Fitting an antibody to a charged surface on a bacterial heme-binding protein

A surface that mixes carboxylates, an arginine and exposed hydrophobic side chains poses an awkward problem. A binder must replace the water it strips from charged groups with polar partners, while covering the nonpolar patches beside them. Here an antibody Fv faced such a site on a heme-binding protein from Pseudomonadota. Every structure and binding outcome described here was computed, not measured.

Target sequence: MKPEIAQQMAEAAMIHCREAGYQVGVTVVDRFGIPQVFLRDRYAGVHVYETSRRKAWTAVSFRTGTSDLDLATQPGNSSFGIRHLSEALPLGGGLVIDGGGSMVGGIGVSGAPGPDLDDECAQAGIDAVEDQIAF

Starting antibody: VH: QVQLVQSGAEVKKPGASVKVSCKASGYTFTSDAIHWVRQAPGQGLEWMGEIYPKSGATNYNEKFKSRVTMTRDTSTSTVYMELSSLRSEDTAVYYCARLSRSYNKNLWGQGTTVTVSS VL: DIQMTQSPSSLSASVGDRVTITCRASQGIFLPLAWYQQKPGKAPKLLIYSASILGTGVPSRFSGSGSGTDFTFTISSLQPEDIATYYCQQNFDYPLTFGQGTKLEIK

Predicted complex (target, then binder):
Amino acid sequence: MKPEIAQQMAEAAMIHCREAGYQVGVTVVDRFGIPQVFLRDRYAGVHVYETSRRKAWTAVSFRTGTSDLDLATQPGNSSFGIRHLSEALPLGGGLVIDGGGSMVGGIGVSGAPGPDLDDECAQAGIDAVEDQIAF
Amino acid sequence: QVQLVQSGAEVKKPGASVKVSCKASGYTFTSDAIHWVRQAPGQGLEWMGEIYPKSGATNYNEKFKSRVTMTRDTSTSTVYMELSSLRSEDTAVYYCARLSRSYNKNLWGQGTTVTVSS
Amino acid sequence: DIQMTQSPSSLSASVGDRVTITCRASQGIFLPLAWYQQKPGKAPKLLIYSASILGTGVPSRFSGSGSGTDFTFTISSLQPEDIATYYCQQNFDYPLTFGQGTKLEIK
């Protein structure tokens, strides 16, 4: 993904959360899980770089949103072992980015009061640049 | 209530074209693609392609790429699938659907029966 | 393209039976696998997504398991309303592909 588009996506996600009253960190990774952009709002928690990056990495690695992966990897499930990967964080806020008939990367958001609010901000980031990644 | 509502049944002759509509109701067009899936009588499901409603970008299954065109009208929250040069084997039910990869937003239209007969 | 092969193609069982349907992908797809139920004249209905997660409002007698290439769909106690055709579908890579279907009937 073009770095400029990844930056616009991250900024839109961060601003969406800020307007909702939350201070977050946002990481956008490429299709290989390598960070292209990280943005942190002024008062976001100390963990948000690590957690947003790992959520983005996890979404791309398994081509599955991290909220779904959280459910699929609970203790007793056959995929529970995914939680033992050092980079995996199956906690909501990580989404797959699709464009032009392929996965182009992942986005991770951390710092909202709950994982579903992190998901909302991640989705707002994707929505803001959809026209630029659909080609 | 969130739903996809499709246009009514069509009967066509071989060589004609058909254009099926799919209107989003109860939600605003999002970044999620709208997919088209068909099912011939007594057969399984076959993915035809997708359209991104906001941008209008498309991705077609190679099997249909030469004959299919997908478009949208953002003012009416409607997507369209047009299949040209119809053959008898194109007789099928055509579904529009929202198919999610990373988040369960699965939603199907009611289907549109297209019959191609001499 | 990723081919999805379902087994069996048809199945006959009694009310109360445990029913198992399998789906094999031609290459590893990890978790983006869904199971649909389709009744005659209706659109497919999502039952299971991400291999094992129940869709909203889906009865707990339905379950899914597996990862990678081998996936299993189970009805723990078959009910009369479960007469349908069942499809697996991968959403890992384009083109999206479905299994050929399993028709389930009551004896």
């Amino acid at each position: 993904m073009k770095p400029e588009i990844a930056q616009q996506m991250a900024e839109a996600a961060m601003i969406h959360c800020r307007e909702a009253g939350y201070q977050v960190g946002v990481t956008v990774v490429d299709r290989f899980g390598i960070p292209q952009v990280f943005l942190r709002d002024r008062y976001a928690g100390v963990h948000v770089y690590e957690t947003s990056r790992r959520k983005a990495w996890t979404a791309v690695s398994f081509r599955t949103g991290t909220s779904d992966l959280d459910l699929a990897t609970q203790p007793g499930n056959s995929s529970f072992g995914i939680r033992h990967l050092s980079e995996a964080l199956p906690l909501g806020g990580g989404l797959v980015i699709d464009g032009g008939g392929s996965m182009v990367g992942g986005i991770g958001v951390s710092g909202a009061p709950g994982p579903d609010l992190d998901d909302e901000c991640a989705q707002a980031g994707i929505d803001a640049v959809e026209d630029q990644i659909a080609f | 209530q969130v739903q996809l509502v499709q246009s009514g049944a069509e009967v066509k002759k071989p060589g004609a074209s058909v254009k099926v509509s799919c209107k989003a109701s109860g939600y605003t067009f999002t970044s999620d693609a709208i997919h088209w899936v068909r099912q011939a009588p007594g057969q399984g499901l076959e993915w035809m392609g997708e359209i991104y409603p906001k941008s209008g970008a498309t991705n077609y299954n190679e099997k249909f790429k030469s004959r299919v065109t997908m478009t949208r009208d953002t003012s009416t929250s409607t997507v369209y699938m047009e299949l040209s040069s119809l053959r008898s084997e194109d007789t099928a039910v055509y579904y529009c659907a929202r198919l999610s990869r990373s988040y369960n937003k699965n939603l199907w239209g009611q289907g549109t029966t297209v019959t191609v007969s001499s | 393209d990723i081919q999805m092969t379902q087994s069996p193609s048809s199945l006959s069982a009694s009310v109360g039976d445990r029913v198992t349907i399998t789906c094999r992908a031609s290459q590893g797809i990890f978790l983006p696998l869904a199971w649909y139920q389709q009744k005659p004249g209706k659109a497919p209905k999502l039952l299971i997504y991400s291999a094992s997660i129940l869709g909203t409002g889906v009865p707990s007698r339905f379950s899914g398991s597996g990862s990678g290439t081998d996936f299993t769909f189970t009805i723990s106690s078959l009910q009369p309303e479960d007469i349908a055709t069942y499809y697996c579908q991968q959403n890992f890579d384009y083109p999206l592909t479905f299994g050929q279907g399993t028709k389930l009937e009551i004896k």

Numbering is sequential along each chain rather than following an antibody scheme. Antibody residues carry the label VH or VL, and unlabelled residues belong to the target.

Round 1 introduced VH Lys54→Arg/VL Pro32→Asn and gave a much poorer predicted binder than the start. VH Lys54 had only grazed the acidic cluster of Asp127, Glu130 and Asp131, while VL Pro32 lay loosely against Phe62, Arg63 and Thr64. The variant could not be placed reliably on the target, and those faint contacts did not explain why.

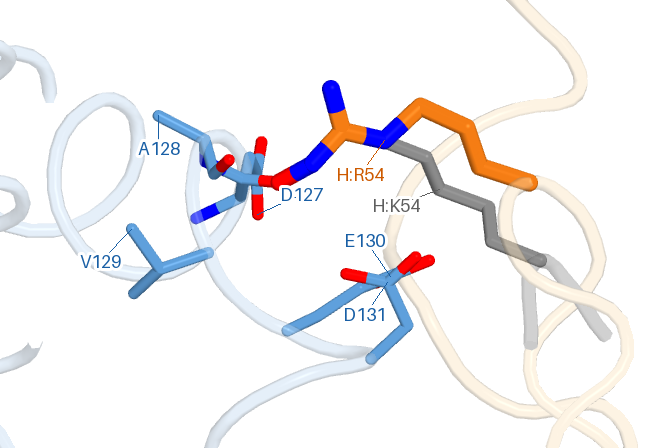
VH Lys54→Arg near target Asp127, Glu130 and Asp131, with the old side chain gray, the new one orange and the target residues blue. Only one of the repeated predictions is pictured each time, with dashes for its possible hydrogen bonds; the description keeps to bonds found in a majority of the models.

Round 2, again from the starting design, tried VH Lys54→Arg/VH Arg101→Tyr, which was expected to reduce affinity sharply. In CDR-H3, VH Arg101 had formed a salt bridge with Asp98 and rested against Arg63. Neutral tyrosine cannot replace that charge pair, a plausible cause, although no dependable complex emerged to confirm it.

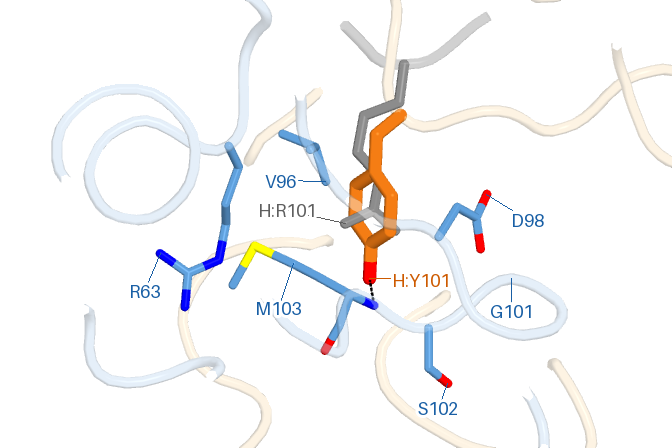
VH Arg101→Tyr beside target Arg63, Val96 and Asp98.

In round 3, VH Lys54→Arg/VH Ser102→Gln/VL Ile53→Val/VL Leu96→Trp produced a better predicted binder, which became the current lead. VH Arg54 formed salt bridges with Asp127 and Glu130, as a broad guanidinium group is well shaped to do. The longer VH Gln102 settled against Leu95, which serine had only brushed. VL Val53 kept Leu71 and Ala72 but gave up Asp68, and VL position 96 made no lasting target contact before or after. Since the same arginine had appeared in both earlier losses, it could not take the credit alone.

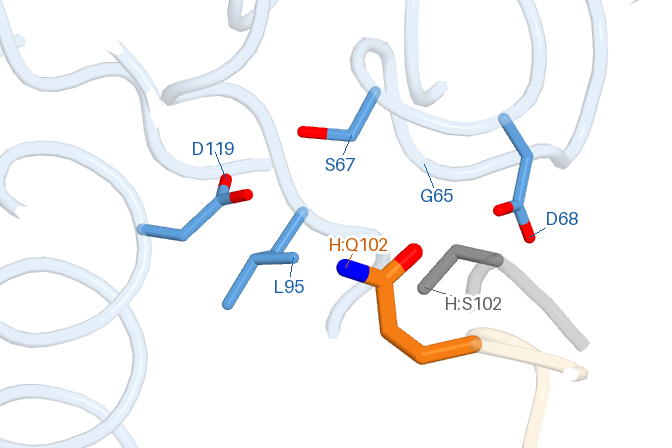
VH Ser102→Gln near target Gly65, Asp68 and Leu95, with the old binder overlaid on the new pose.

Round 4 combined VH Arg54→Ile/VL Tyr49→Leu/VL Asp93→Arg, and the result was far less likely to bind, by the model. No credible pose remained. The substitutions removed the side chains that paired with Asp127, Glu130 and Arg63, along with the ring lying on Asp68. VL Arg93 may also have repelled Arg63.

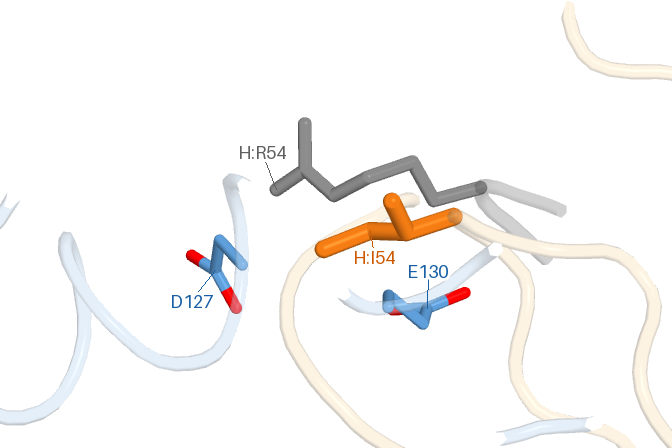
VH Arg54→Ile at target Asp127 and Glu130, with the variant overlaid on the earlier pose.

VH Tyr52→Asn/VH Asn59→Thr, in round 5, made a much poorer predicted binder. Within CDR-H2, VH Tyr52 had leaned on Glu130 and VH Asn59 on Gly101. Shorter side chains may have failed to reach these partners, but the variant's placement was too uncertain to tell.

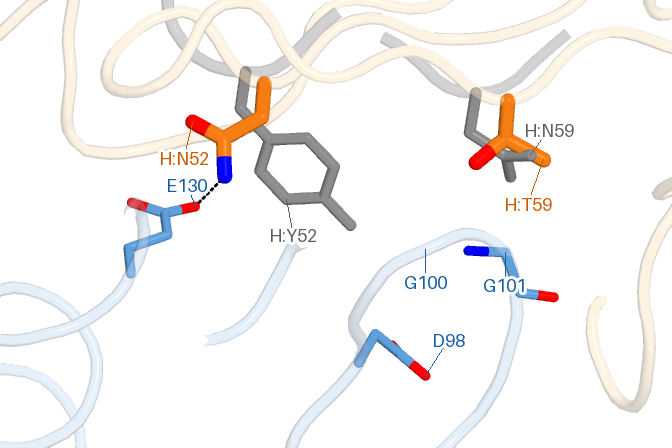
VH Tyr52→Asn/VH Asn59→Thr with target Gly101 and Glu130.

Round 6 tested VH Arg54→Lys/VL Phe30→Tyr/VL Tyr49→Leu. Predicted affinity was essentially unchanged, and the current lead stayed. VH Lys54 lost the salt bridges, VL Leu49 lost steady contact with Asp68, and VL Tyr30 covered Phe62 as phenylalanine had. Those bridges therefore seemed dispensable here, perhaps because exposed charges are already well served by water.

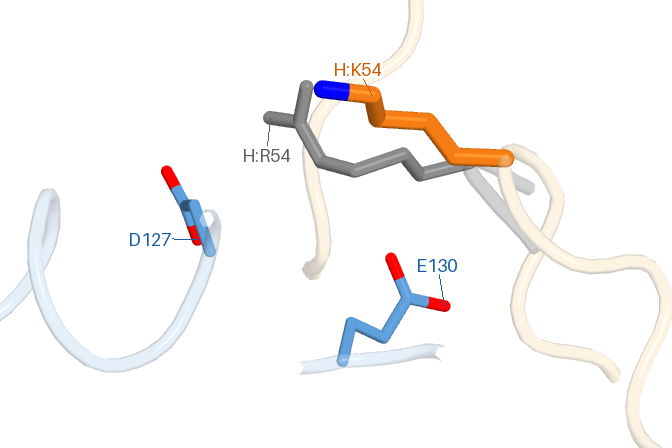
VH Arg54→Lys beside target Asp127 and Glu130.

With VH Arg101→Ser/VL Tyr94→Phe, round 7 was expected to reduce affinity greatly. In the current lead, VH Arg101 paired with Asp98, lay on Val96 and hydrogen-bonded to the Arg63 backbone, while VL Tyr94 covered Gly101 and Ser102. No reliable pose was found. Losing arginine's reach and charge seemed a likelier cause than losing a hydroxyl, though the two were not separated.

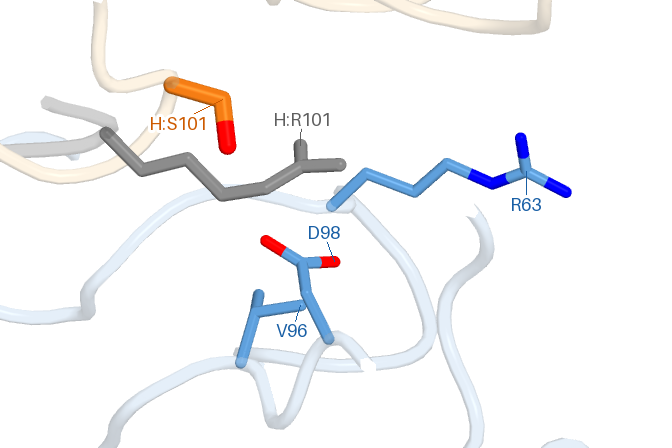
VH Arg101→Ser facing target Arg63, Val96 and Asp98.

Round 8 brought VH Tyr52→Ile/VH Tyr103→Phe, a poorer predicted binder. VH Ile52 scarcely reached Glu130. VH Phe103 lay against Leu95 and Asp119 but lacked the hydrogen bond that the tyrosine's backbone had made to Asp68. VH Ser55 also lost a hydrogen bond to Glu130, and VH Arg101 its bond to the Arg63 backbone. New contacts, including a bond from VH Gln102 to the Val96 backbone, apparently did not compensate.

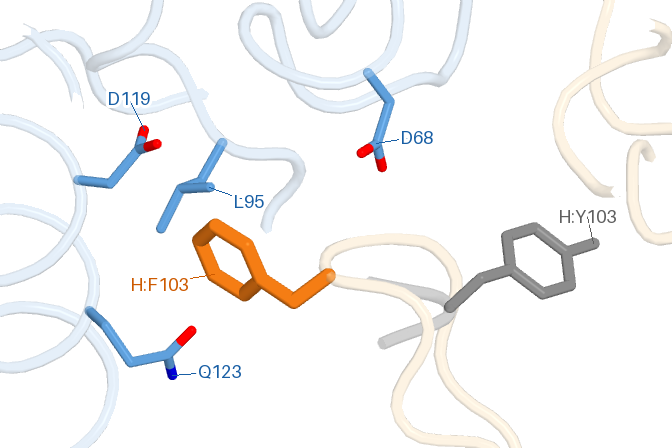
VH Tyr103→Phe among target Asp68, Leu95 and Asp119, with the old binder overlaid on the new pose.

In round 9, VH Arg101→Ala/VL Tyr94→Asn left the antibody much less likely to bind, by the model. Alanine cannot pair with Asp98, and asparagine offers Gly101 and Ser102 no broad ring. Either loss could have mattered, and there was no trustworthy complex to inspect.

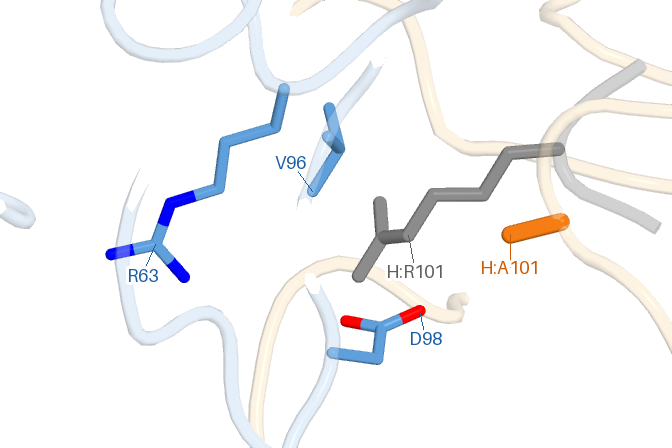
VH Arg101→Ala near target Arg63, Val96 and Asp98.

Round 10 made VH Tyr103→Gln/VH Asn104→Ser/VL Pro32→Asn, a set expected to enhance affinity and carried into the current lead. VH Gln103 preserved the backbone hydrogen bond to Asp68. VH Ser104 bonded to that residue through both backbone and side chain, where asparagine had made no stable contact. VL Asn32 traded proline's contact with Arg63 for a hydrogen bond to the Phe62 backbone.

Elsewhere, VH Arg101 exchanged its hydrogen bond with Arg63 for one with Thr64, and VH Arg54 lost its bridge to Glu130. Better polar pairing from Phe62 to Asp68 probably helped. Because VL Asn32 had also been part of the loss in round 1, any benefit from it seemed to depend on its surroundings.

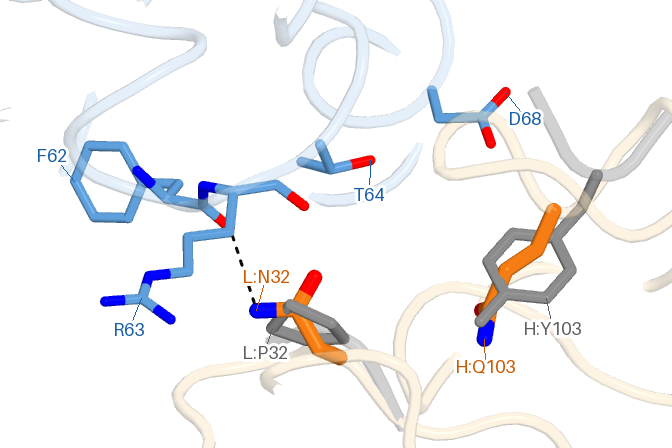
VL Pro32→Asn/VH Tyr103→Gln with target Phe62, Arg63, Thr64 and Asp68.

VL Ser52→Leu/VL Phe92→Ile followed in round 11 and gave a far poorer predicted binder. VL Ser52 had skimmed Ala72 and Asn77, while VL Phe92 lay against Arg63 and bonded to it through its own backbone. Leucine may have crowded its neighbours, or isoleucine may have suited the flat guanidinium less than a ring did. Without a convincing pose, both remained guesses.

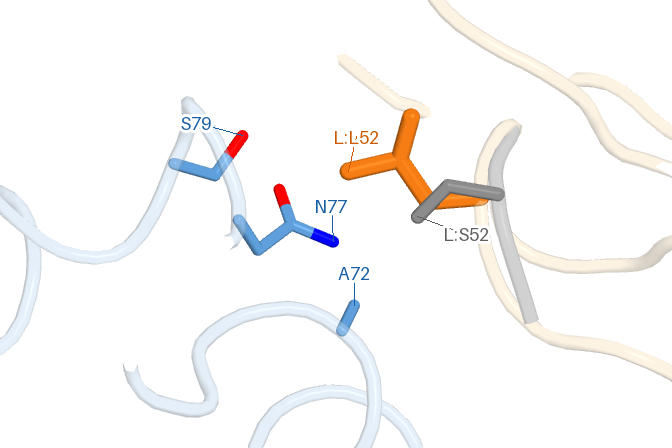
VL Ser52→Leu near target Ala72, Asn77 and Ser79, with the variant overlaid on the earlier pose.

Round 12 applied VL Phe30→Ile/VL Tyr49→Phe. This design was more likely to bind, by the model, and became the current lead. VL Ile30 maintained the contact with Phe62, so a ring seemed unnecessary there. In the framework, VL Phe49 kept Asp68 and added Leu71. Removing the hydroxyl may have let the ring sit more comfortably against that leucine.

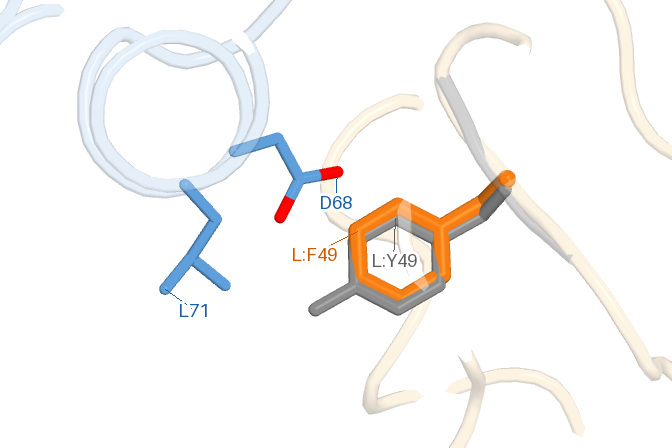
VL Tyr49→Phe beside target Asp68 and Leu71.

In round 13, VH Ser55→Gly/VL Phe49→Gln/VL Ser50→Asn was expected to reduce affinity severely. VH Gly55 retained the backbone bond to Glu130 but lost serine's hydroxyl bond and its fit against Glu130, Asp131 and Phe135. VL Gln49 left Leu71 and hardly met Asp68, while VL Asn50 stayed as peripheral as serine. Hydrogen bonds from VH Ser31 to Asp127 and VL Asn32 to Phe62 also disappeared, suggesting that both chains had loosened.

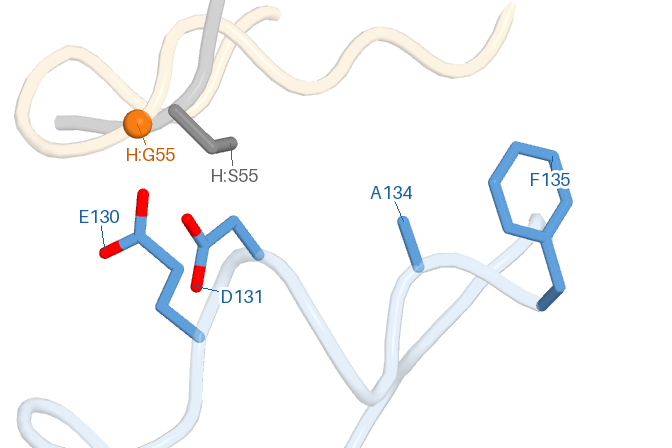
VH Ser55→Gly at target Glu130, Asp131, Ala134 and Phe135.

Round 14 tried VH Ser55→Phe/VH Lys105→Arg/VL Asn32→Leu and yielded a poorer predicted binder. VH Phe55 rested on Glu130, Asp131 and Ala134 without serine's hydrogen bonds. VL Leu32 likewise touched Arg63 and Thr64 but gave up the bond to Phe62. VH Arg105 only brushed Gln123, where lysine had lacked a steady partner. Nonpolar bulk appeared to be an inadequate exchange for well-placed hydrogen bonds.

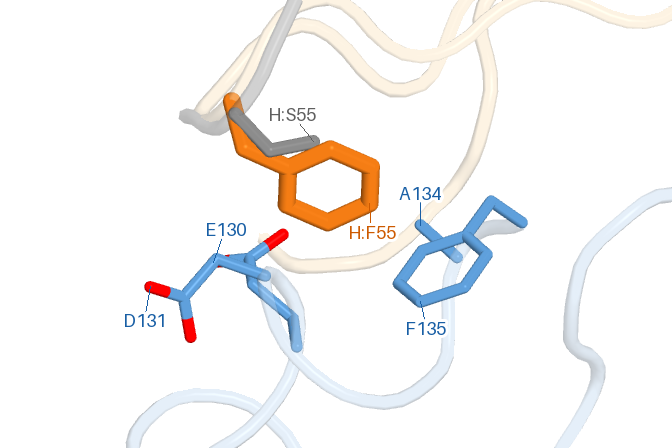
VH Ser55→Phe at target Glu130, Asp131, Ala134 and Phe135.

After VH Ile34→Met/VH Arg101→Ser/VL Phe49→Tyr in round 15, the antibody was far less likely to bind, by the model. VH Ser101 lost Asp98 and Val96 and merely grazed Thr64 and Asp68. VL Tyr49 lost Leu71, and VH position 34 had no persistent contact in either form. VH Arg54 regained its bridge to Glu130, which evidently could not offset these losses.

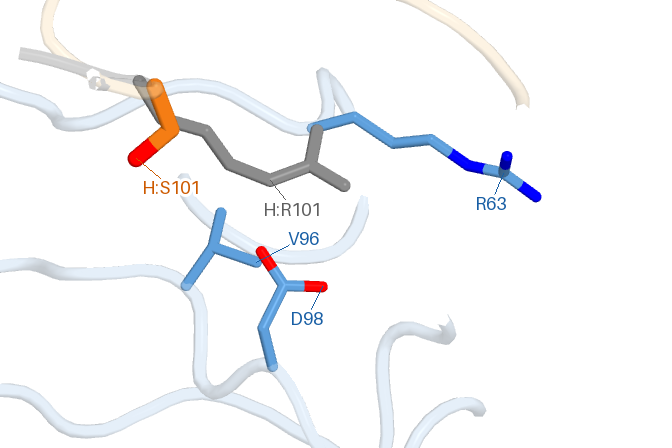
VH Arg101→Ser with target Arg63, Val96 and Asp98.

Round 16 introduced VL Asn32→Asp/VL Ser50→Asn/VL Tyr94→Leu, making a much poorer predicted binder. VL Asp32 swapped the Phe62 hydrogen bond for a salt bridge to Arg63, and VL Asn50 gained bonds to the Phe62 and Arg63 backbones. VL Leu94 met Gly100 and Gly101 instead of Gly101 and Ser102. The antibody shifted, separating VH Ala57 from Ala134, VH Asn59 from Gly101 and VL Ile30 from Phe62. Attractive local bonds had apparently come at the expense of the overall fit.

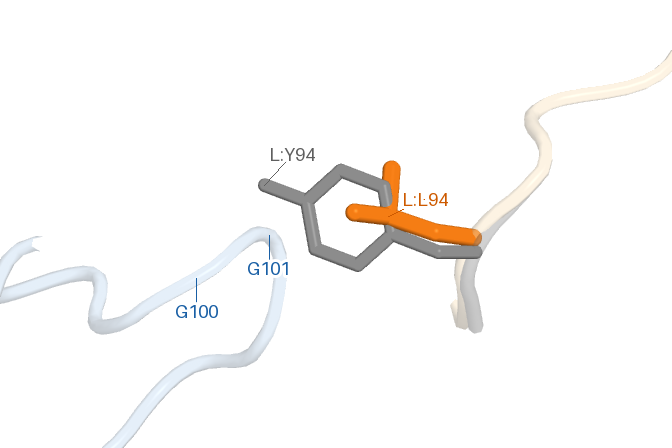
VL Tyr94→Leu near target Gly100 and Gly101, with the old binder overlaid on the new pose.

The design from round 12 was the best overall and a far better predicted binder than the start. It carried VH Lys54→Arg/VH Ser102→Gln/VH Tyr103→Gln/VH Asn104→Ser together with VL Phe30→Ile/VL Pro32→Asn/VL Tyr49→Phe/VL Ile53→Val/VL Leu96→Trp, and its interface was modelled with confidence.

Final antibody: VH: QVQLVQSGAEVKKPGASVKVSCKASGYTFTSDAIHWVRQAPGQGLEWMGEIYPRSGATNYNEKFKSRVTMTRDTSTSTVYMELSSLRSEDTAVYYCARLSRQQSKNLWGQGTTVTVSS VL: DIQMTQSPSSLSASVGDRVTITCRASQGIILNLAWYQQKPGKAPKLLIFSASVLGTGVPSRFSGSGSGTDFTFTISSLQPEDIATYYCQQNFDYPWTFGQGTKLEIK

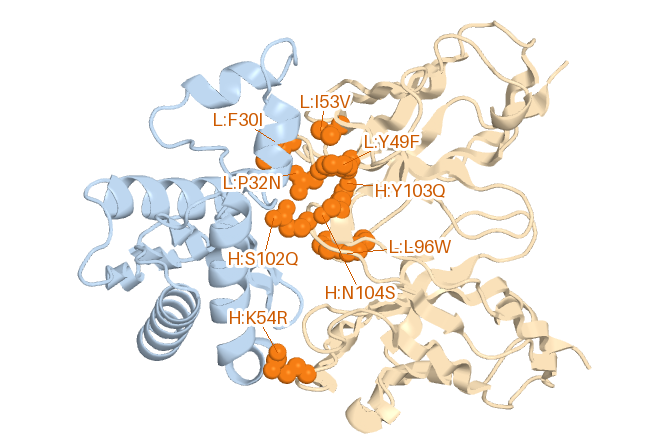
The whole final complex, with the target pale blue, the binder pale orange and side chains that differ from the start as orange spheres.

For this target, the predictions most consistently favored a long, positive side chain at VH position 101, where arginine paired with Asp98 and covered Val96. Every variant lacking it fared much worse, although each carried other substitutions too. They also favored compact hydrogen-bonding residues, with VH Ser55 against Glu130 and VL Asn32 against the Phe62 backbone, and a CDR-H3 backbone able to reach Asp68 at VH position 103. VL Asp93 paired with Arg63 in the best design, while VH position 54 appeared to accept either arginine or lysine.

Around these polar contacts, the predictions favored nonpolar cover from VL Ile30 on Phe62 and from VL Phe49 and VL Val53 on Leu71, with rings retained at VH Tyr52, VL Phe92 and VL Tyr94. They disfavored combinations that removed those rings, placed a positive charge opposite Arg63, traded hydrogen bonds for bulk, or gained local bonds while displacing the rest of the interface.